# Refining an antibody against a DUF1971 protein

The target is a DUF1971 domain-containing protein from Endozoicomonas, possibly a single domain of it.

Target sequence: MNTLPEHVSAYKKTKLFTSECCPAAFIKEHSTAEGVWGVLHITKGGLVFCDDETGEDTSLTEGEQAVIAPAMRHHLKLEGYAEFFVEFYR

Starting antibody Fv, with heavy (HC) and light (LC) chains each numbered sequentially: VH: QVQLVQSGAEVKKPGASVKVSCKASGYTITEYDMSWVRQAPGQGLEWMGWILLEFEMISYNQKLQGRVTMTTDTSTSTAYMELRSLRSDDTAVYYCARDLDDPSEALAYWGQGTLVTVSS VL: DIVMTQSPDSLAVSLGERATINCKSSQSLYFSNFKKNYLTWYQQKPGQPPKLLIYWASTRASGVPDRFSGSGSGTDFTLTISSLQAEDVAVYYCQSNKLEPSTFGQGTKLEIK

Computed backbone of the complex, before any changes:
């Protein structure tokens, strides 16, 4: 899994999403904008973070997170109930 | 009222690049995804990709990957689509389109279209 | 890629009669998490951009006349115009938003008989 560089700062976060009410784009392959890091936070339940560049899947549950590097292709698998949000850094 | 106003027609040679602009008004451009769709003369519609800046998300049609870049200038409320290494079969009308408020990914608002002609 | 196949490629219908356009997808367009079919219908007149008619297979977009309706689920979908009007002459497209790339049907040209 990626780690945040020390020199980036948070500048934005999303509202809280649920696995039942979020943009369908989260479950399709996508990437972050150029130069933007993301941190996915799981606040309830669980989901699977899928790295589309390596093919590795990581199960995340409440309190866990994943770092999304700039231009990294990824998607989520929403197999059960989850609540989550994303913080953005640059 | 939501409006999408695109830049004017372009004539390009093979190998060149084109950058089409789409100026949005009547809403905050970062809050909705902006899609690009093209239509070759007398043909159907082809999805090129979308960008949704509120959540820092981008997706491109893999058939065009490596040749297309989508960006947004929030200070001017303008989206851009750049297509590089143009070929004659890139001749088409290029549309920008914004989705509905509902997360259906249905395209509710369309620009007027920009004809790009690629000829030697 | 999801292949979207419309039938017929063209049809002619008398004013006031019923027009039916079919769309078949190569894969189910149903999202179980959202309980919706991600199938969209558009109308396009010559020289104009497409206009949204129906989304989620059966939800009529705002401002679209009641004579337009959508039905179906999974892989088989139908757009119906219950009483054809002169201004309904257009090409109609279905679109899948289940997978990327998003794909359109080849279009169905509707004419007055």
């Amino acid at each position: 899994m990626n780690t945040l560089p020390e020199h980036v700062s948070a500048y934005k976060k999303t509202k809280l999403f649920t696995s039942e009410c979020c943009p369908a784009a989260f479950i399709k392959e996508h990437s972050t904008a150029e130069g933007v890091w993301g941190v996915l936070h799981i606040t309830k339940g669980g989901l699977v973070f899928c790295d589309d560049e390596t093919g590795e899947d990581t199960s995340l549950t409440e309190g866990e997170q994943a770092v999304i590097a700039p231009a990294m292709r990824h998607h989520l698998k929403l197999e059960g109930y989850a609540e989550f949000f994303v913080e953005f850094y640059r | 009222q939501v409006q999408l106003v695109q830049s004017g027609a372009e004539v390009k040679k093979p190998g060149a690049s084109v950058k089409v602009s789409c100026k949005a008004s009547g809403y905050t451009i970062t809050e909705y995804d902006m899609s690009w769709v093209r239509q070759a003369p007398g043909q159907g519609l082809e999805w090129m990709g979308w960008i949704l800046l509120e959540f820092e998300m981008i997706s491109y049609n893999q058939k065009l990957q490596g040749r297309v870049t989508m960006t947004t200038d929030t200070s001017t409320s303008t989206a851009y689509m750049e297509l590089r290494s143009l070929r004659s079969d890139d001749t088409a009308v290029y549309y920008c389109a914004r989705d509905l408020d509902d997360p259906s990914e249905a395209l509710a608002y369309w620009g007027q279209g920009t004809l790009v002609t690629v000829s030697s | 890629d999801i292949v979207m196949t419309q039938s017929p490629d063209s049809l002619a219908v008398s004013l006031g009669e019923r027009a039916t356009i079919n769309c078949k997808s190569s894969q189910s367009l149903y999202f179980s998490n959202f309980k919706k079919n991600y199938l969209t219908w558009y109308q396009q007149k010559p020289g104009q951009p497409p206009k949204l008619l129906i989304y989620w297979a059966s939800t009529r977009a705002s401002g679209v006349p009641d004579r337009f309706s959508g039905s179906g689920s999974g892989t088989d979908f139908t757009l119906t115009i219950s009483s054809l009007q002169a201004e309904d002459v257009a090409v109609y497209y279905c679109q899948s938003n289940k997978l990327e790339p998003s794909t359109f049907g080849q279009g169905t040209k509707l004419e007055i008989k």

All structures and changes in binding described here are computed predictions, not measurements.

## Step 1: LC F31Y

LC F31, in CDR-L1, packs against target I27. What does adding a hydroxyl to its ring do?

Result: Predicted affinity is essentially unchanged, so the starting design remains the incumbent, the best so far. The tyrosine also rests on target I27, and its hydroxyl finds no evident partner.

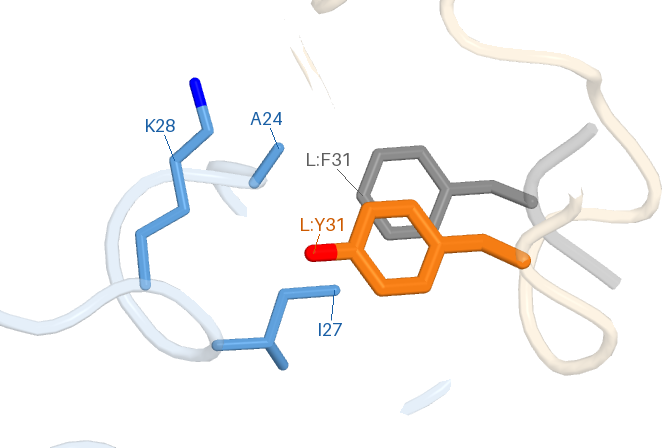
LC F31Y near target A24, I27 and K28, with the old side chain gray, the new one orange and target residues blue. Throughout, dashed lines are the polar contacts of just the one model drawn; the description keeps to bonds found in a majority of the models.

## Step 2: HC E56D

HC E56, in CDR-H2, hydrogen-bonds to target Y11, forms a salt bridge with K12, pairs backbone to backbone with A33, and packs against V36 and F88. Can a shorter acid do the same job?

Result: The variant is predicted to bind much more weakly and is dropped. It cannot be placed reliably on the target. Aspartate keeps the charge, so the lost reach is the likely problem.

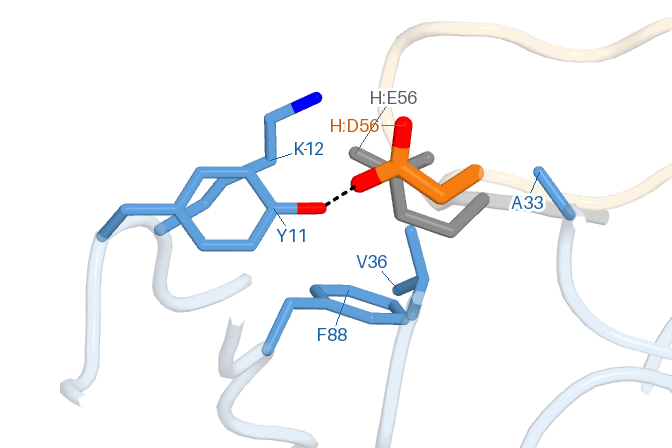
HC E56D with target Y11, K12, A33, V36 and F88.

## Step 3: LC L99G

LC L99, in CDR-L3, only grazes target K28. What happens when its side chain goes?

Result: Predicted affinity increases, and this design becomes the incumbent. Glycine still only grazes target K28, but HC E105 now packs on target A24, HC E56 packs on target K12, and LC N33 shifts its hydrogen bond from the backbone of target L78 to that of S19. A smaller, more flexible residue may let the surrounding loops settle.

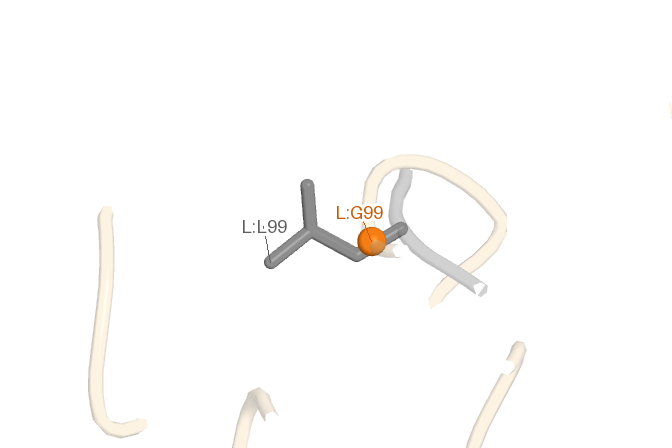
Close-up of LC L99G, with no target residue near enough to be drawn.

## Step 4: HC L53Y, HC I58L and LC F34D

In CDR-H2, the backbone of HC L53 hydrogen-bonds to target K12, while HC I58 pairs with the backbone of target S31 and packs on A33. LC F34, in CDR-L1, covers target E20, C22, A24 and I27. How do these replacements fare together?

Result: They are predicted to weaken binding greatly, and the incumbent stays. No dependable binding arrangement emerges. An acid on a largely nonpolar patch beside target E20 is a plausible cause, though the HC changes may contribute.

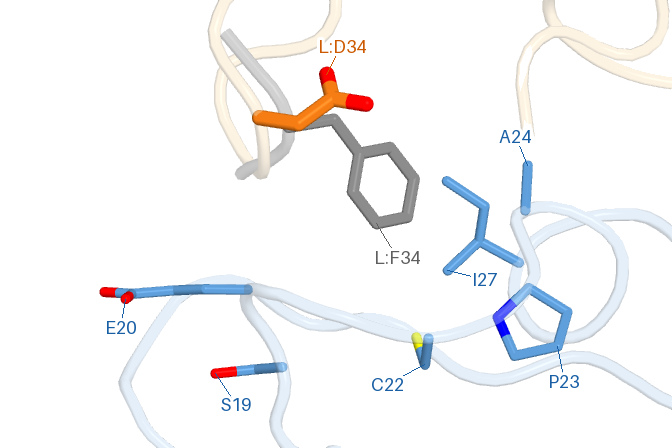
LC F34D, laid onto the earlier design's pose, with target S19, E20, C22, P23, A24 and I27.

## Step 5: HC L53F, HC F55V and LC Y38W

HC L53 bonds to target K12 through its backbone, and HC F55 packs against target T14, F17 and P23. LC Y38, in CDR-L1, brushes target A24. What comes of redistributing the aromatic bulk?

Result: Predicted affinity decreases sharply, so none is kept. HC F53 retains the backbone bond, and LC W38 packs on target A24 and K28. HC V55 touches target F17 and F26 but leaves T14 and P23, and HC S59 loses its bond to target E29. Valine may underfill its site, but its effect is not isolated.

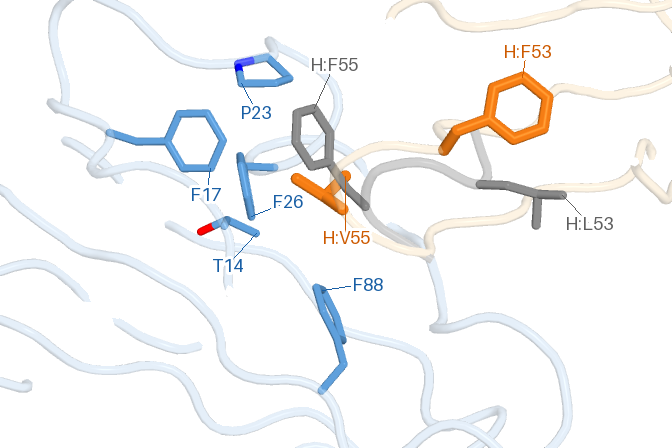
HC F55V and L53F with target T14, F17, P23, F26 and F88.

## Step 6: LC F31Y

LC F31 still lies against target I27, but the incumbent now carries LC L99G. How does tyrosine do in this setting?

Result: This time the design is predicted to bind more tightly, and it becomes the incumbent. The ring packs on target I27 as before, so the contacts do not explain the gain. The contrast with step 1 suggests that a replacement's value can depend on the rest of the antibody.

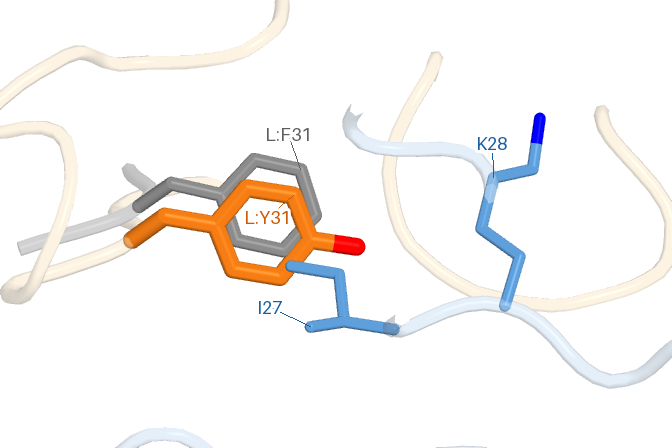
LC F31Y beside target I27 and K28.

## Step 7: HC E56D, HC D102T and HC A108D

HC E56 engages target Y11, K12, A33, V36 and F88. HC D102 and A108, in CDR-H3, have no lasting contact with the target. What follows from shortening one acid, removing another and adding a third?

Result: The combination is predicted to bind far more weakly and is set aside. HC D56 keeps the polar bonds and touches target F88, but no longer packs on K12 or V36. The CDR-H3 positions still make no steady contact. Given step 2, E56D could account for the loss.

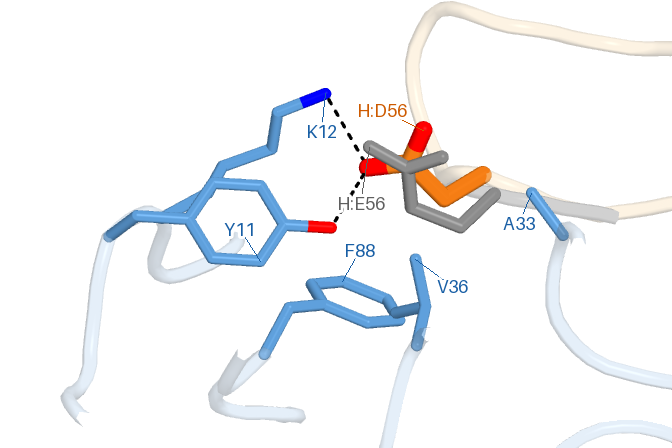
HC E56D among target Y11, K12, A33, V36 and F88.

## Step 8: HC E54L, HC F55M and HC M57F

The backbone of HC E54 hydrogen-bonds to target K12. HC F55 packs on target T14, F17 and P23, and HC M57 on target A25, F26 and H30. How does CDR-H2 respond to a different set of hydrophobic side chains?

Result: Predicted affinity decreases greatly, leaving the incumbent in place. The complex cannot be modelled with confidence. This loop may need particular shapes as well as hydrophobicity, though no single replacement can be blamed.

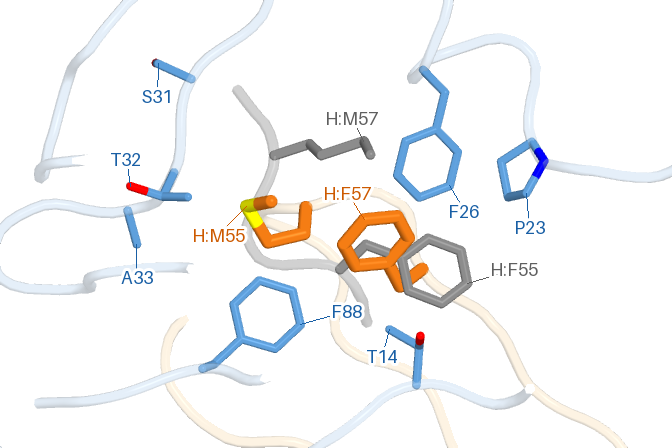
HC F55M and M57F with target T14, P23, F26, S31, T32, A33 and F88.

## Step 9: HC E56D

HC E56 makes polar bonds to target Y11, K12 and A33 and packs against K12, V36 and F88. What does aspartate alone do in the current incumbent?

Result: It is predicted to weaken binding severely and is not kept. The polar bonds survive, but the packing on target K12, V36 and F88 disappears. Glutamate's extra methylene seems to let it fill the site while still reaching its polar partners.

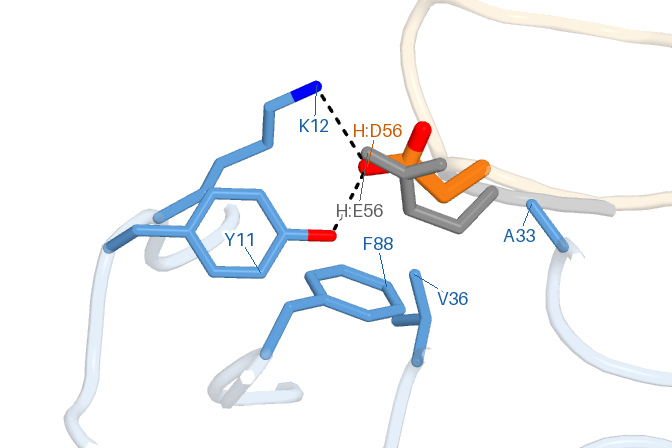
HC E56D shown against target Y11, K12, A33, V36 and F88.

## Step 10: LC N33Y

LC N33, in CDR-L1, hydrogen-bonds to the backbone of target S19 and packs on L78. What would a large aromatic do here?

Result: The variant is predicted to bind much more weakly, so asparagine stays. Tyrosine bonds to the backbones of target S19 and E20 and packs on S19 and L78. However, LC F34 loses target E20, HC I58 trades target A33 for S31, and HC S59 loses target H30. The bulk may disturb the wider fit.

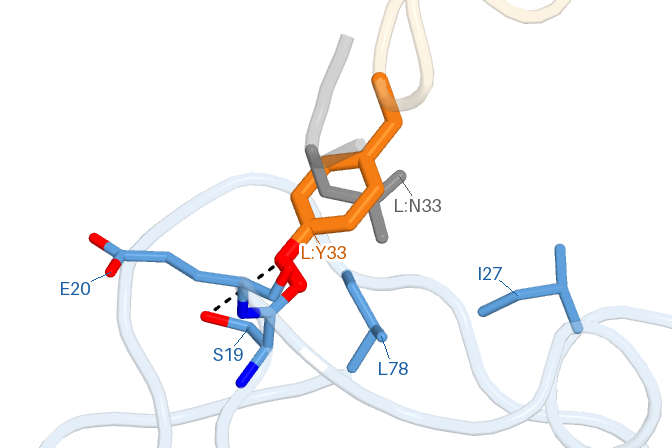
LC N33Y with target S19, E20, I27 and L78.

## Step 11: HC L53P, HC E105G and LC G99L

HC L53 makes its backbone bond to target K12. HC E105, in CDR-H3, packs on target A24 and forms a salt bridge with K28, which LC G99 just skims. What is the effect of changing all three?

Result: A large decrease in affinity is predicted, and the incumbent holds. The variant has no trustworthy placement. Each change is suspect: proline constrains the CDR-H2 backbone, glycine cannot form the salt bridge, and leucine undoes step 3.

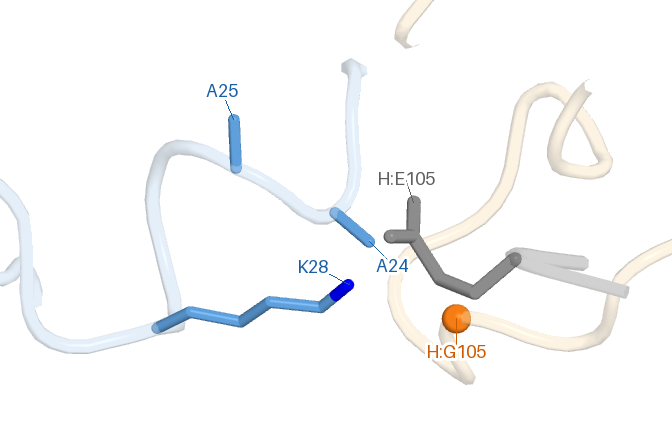
HC E105G with target A24, A25 and K28.

## Step 12: LC E100S

LC E100, in CDR-L3, packs against target E29. How does a small, neutral side chain compare?

Result: Serine is predicted to strengthen binding and joins the incumbent. It still touches target E29, so the gain probably comes from relieving repulsion between neighboring acids.

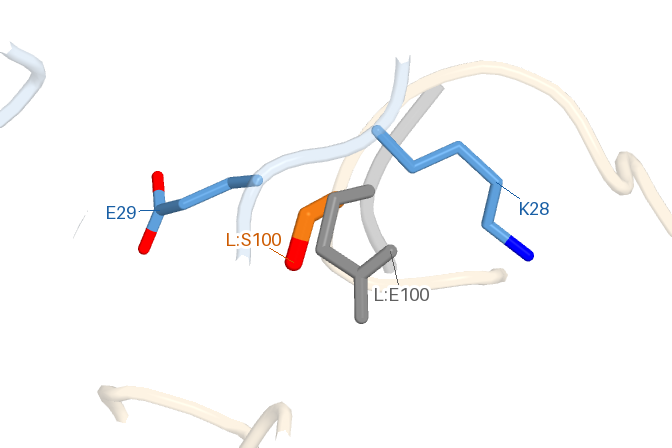
LC E100S beside target K28 and E29.

## Step 13: LC N33Y

LC N33 still bonds to the backbone of target S19 and rests on L78. With LC S100 in place, how does tyrosine fare?

Result: Predicted affinity decreases, and the replacement is dropped. Tyrosine keeps the bond and packs on target S19 and L78, but LC F34 loses target C22 and HC E56 stops packing on target K12. Again, local gains seem to cost fit elsewhere.

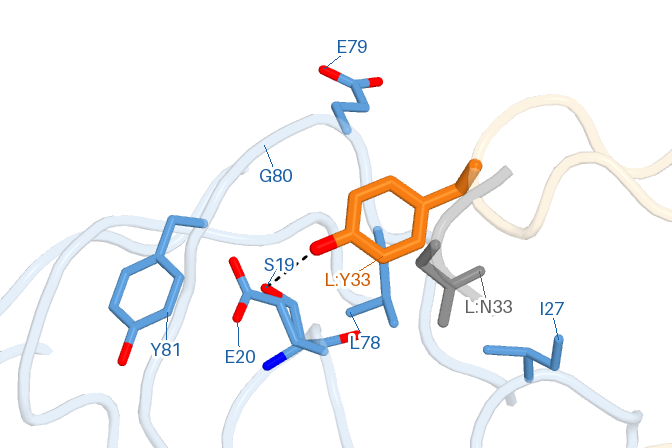
LC N33Y with target S19, E20, I27, L78, E79, G80 and Y81.

## Step 14: HC D33E, HC D102T and LC Y38F

Neither HC D33, in CDR-H1, nor HC D102 touches the target consistently. LC Y38 packs on target A24. What do a longer acid, one less charge and one less hydroxyl add up to?

Result: The design is predicted to bind more tightly and becomes the incumbent with all three replacements. HC E33 brushes target A25, HC T102 makes no steady contact, and LC F38 stays on target A24. A less polar ring may suit that alanine, but the contacts change little and the credit cannot be divided.

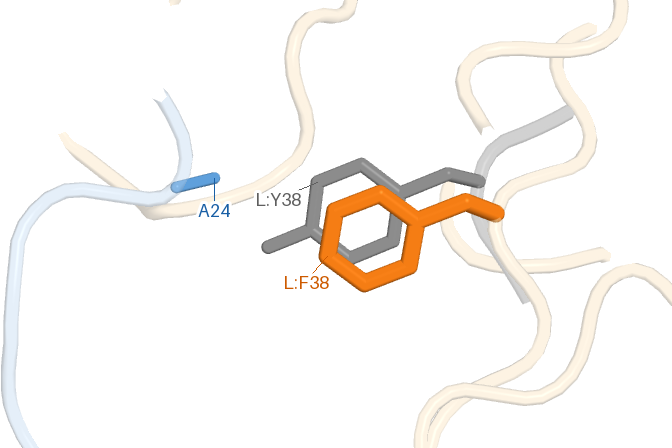
LC Y38F next to target A24.

## Step 15: HC F55W, LC N33L and LC F34G

HC F55 packs on target T14, F17 and P23. LC N33 bonds to target S19 and touches L78, while LC F34 covers target C22, A24 and I27. What happens when one ring grows, another goes and the amide becomes nonpolar?

Result: Together they are predicted to weaken binding, so the incumbent stands. HC W55 loses target P23, LC L33 packs on target S19 and L78 without the hydrogen bond, and LC G34 has no lasting contact. LC F38 picks up target I27, apparently too little to compensate.

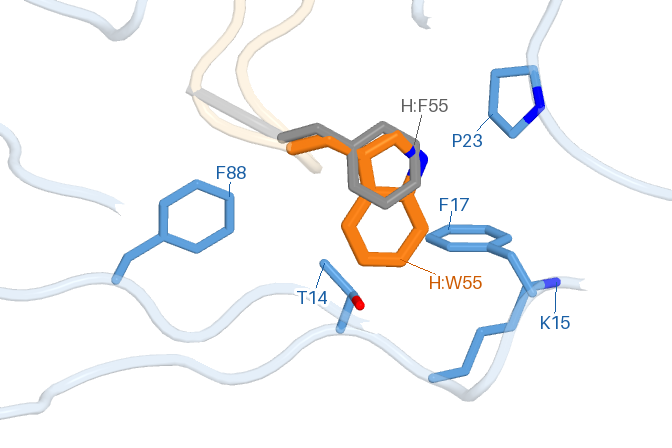
HC F55W with target T14, K15, F17, P23 and F88.

## The resulting design

The best design comes from step 14 and carries HC D33E and D102T with LC F31Y, Y38F, L99G and E100S. It is predicted to bind much more tightly than the starting antibody, with a confidently modelled interface.

Its sequence: VH: QVQLVQSGAEVKKPGASVKVSCKASGYTITEYEMSWVRQAPGQGLEWMGWILLEFEMISYNQKLQGRVTMTTDTSTSTAYMELRSLRSDDTAVYYCARDLDTPSEALAYWGQGTLVTVSS VL: DIVMTQSPDSLAVSLGERATINCKSSQSLYYSNFKKNFLTWYQQKPGQPPKLLIYWASTRASGVPDRFSGSGSGTDFTLTISSLQAEDVAVYYCQSNKGSPSTFGQGTKLEIK

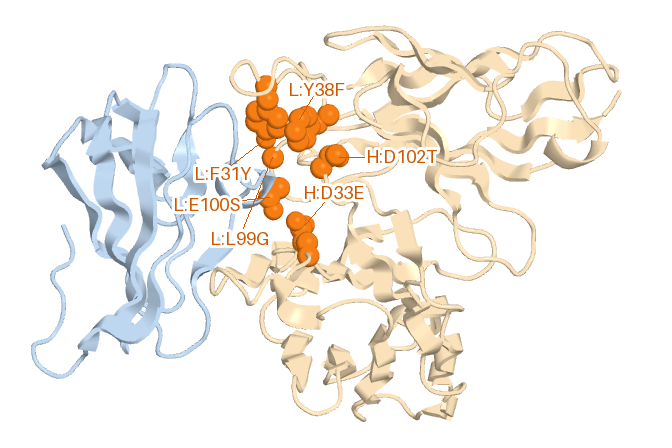
The whole final complex, with the target pale blue, the antibody pale orange and side chains that differ from the start as orange spheres.

## What this target wants from a binder

The predictions favor keeping CDR-H2 intact. The clearest preference is for glutamate at HC 56, which combines bonds to target Y11, K12 and A33 with packing on V36 and F88. Around it, HC F55 and M57 supply hydrophobic packing, while HC L53, E54 and I58 bond through their backbones. HC E105 supplies an acid for target K28. Apart from E56, the evidence for these positions comes from contacts and combined replacements.

On the light chain, the predictions favor aromatic rings at LC 31, 34 and 38 against target A24 and I27 in the helix, and a compact asparagine at LC 33 for the backbone of target S19. CDR-L3 does better with small, neutral residues: glycine at LC 99 and serine at LC 100.

They argue against shortening HC E56, putting tyrosine at LC 33 or leaving an acid beside target E29. Less certainly, they also disfavor reshaping HC F55 or removing the ring of LC F34.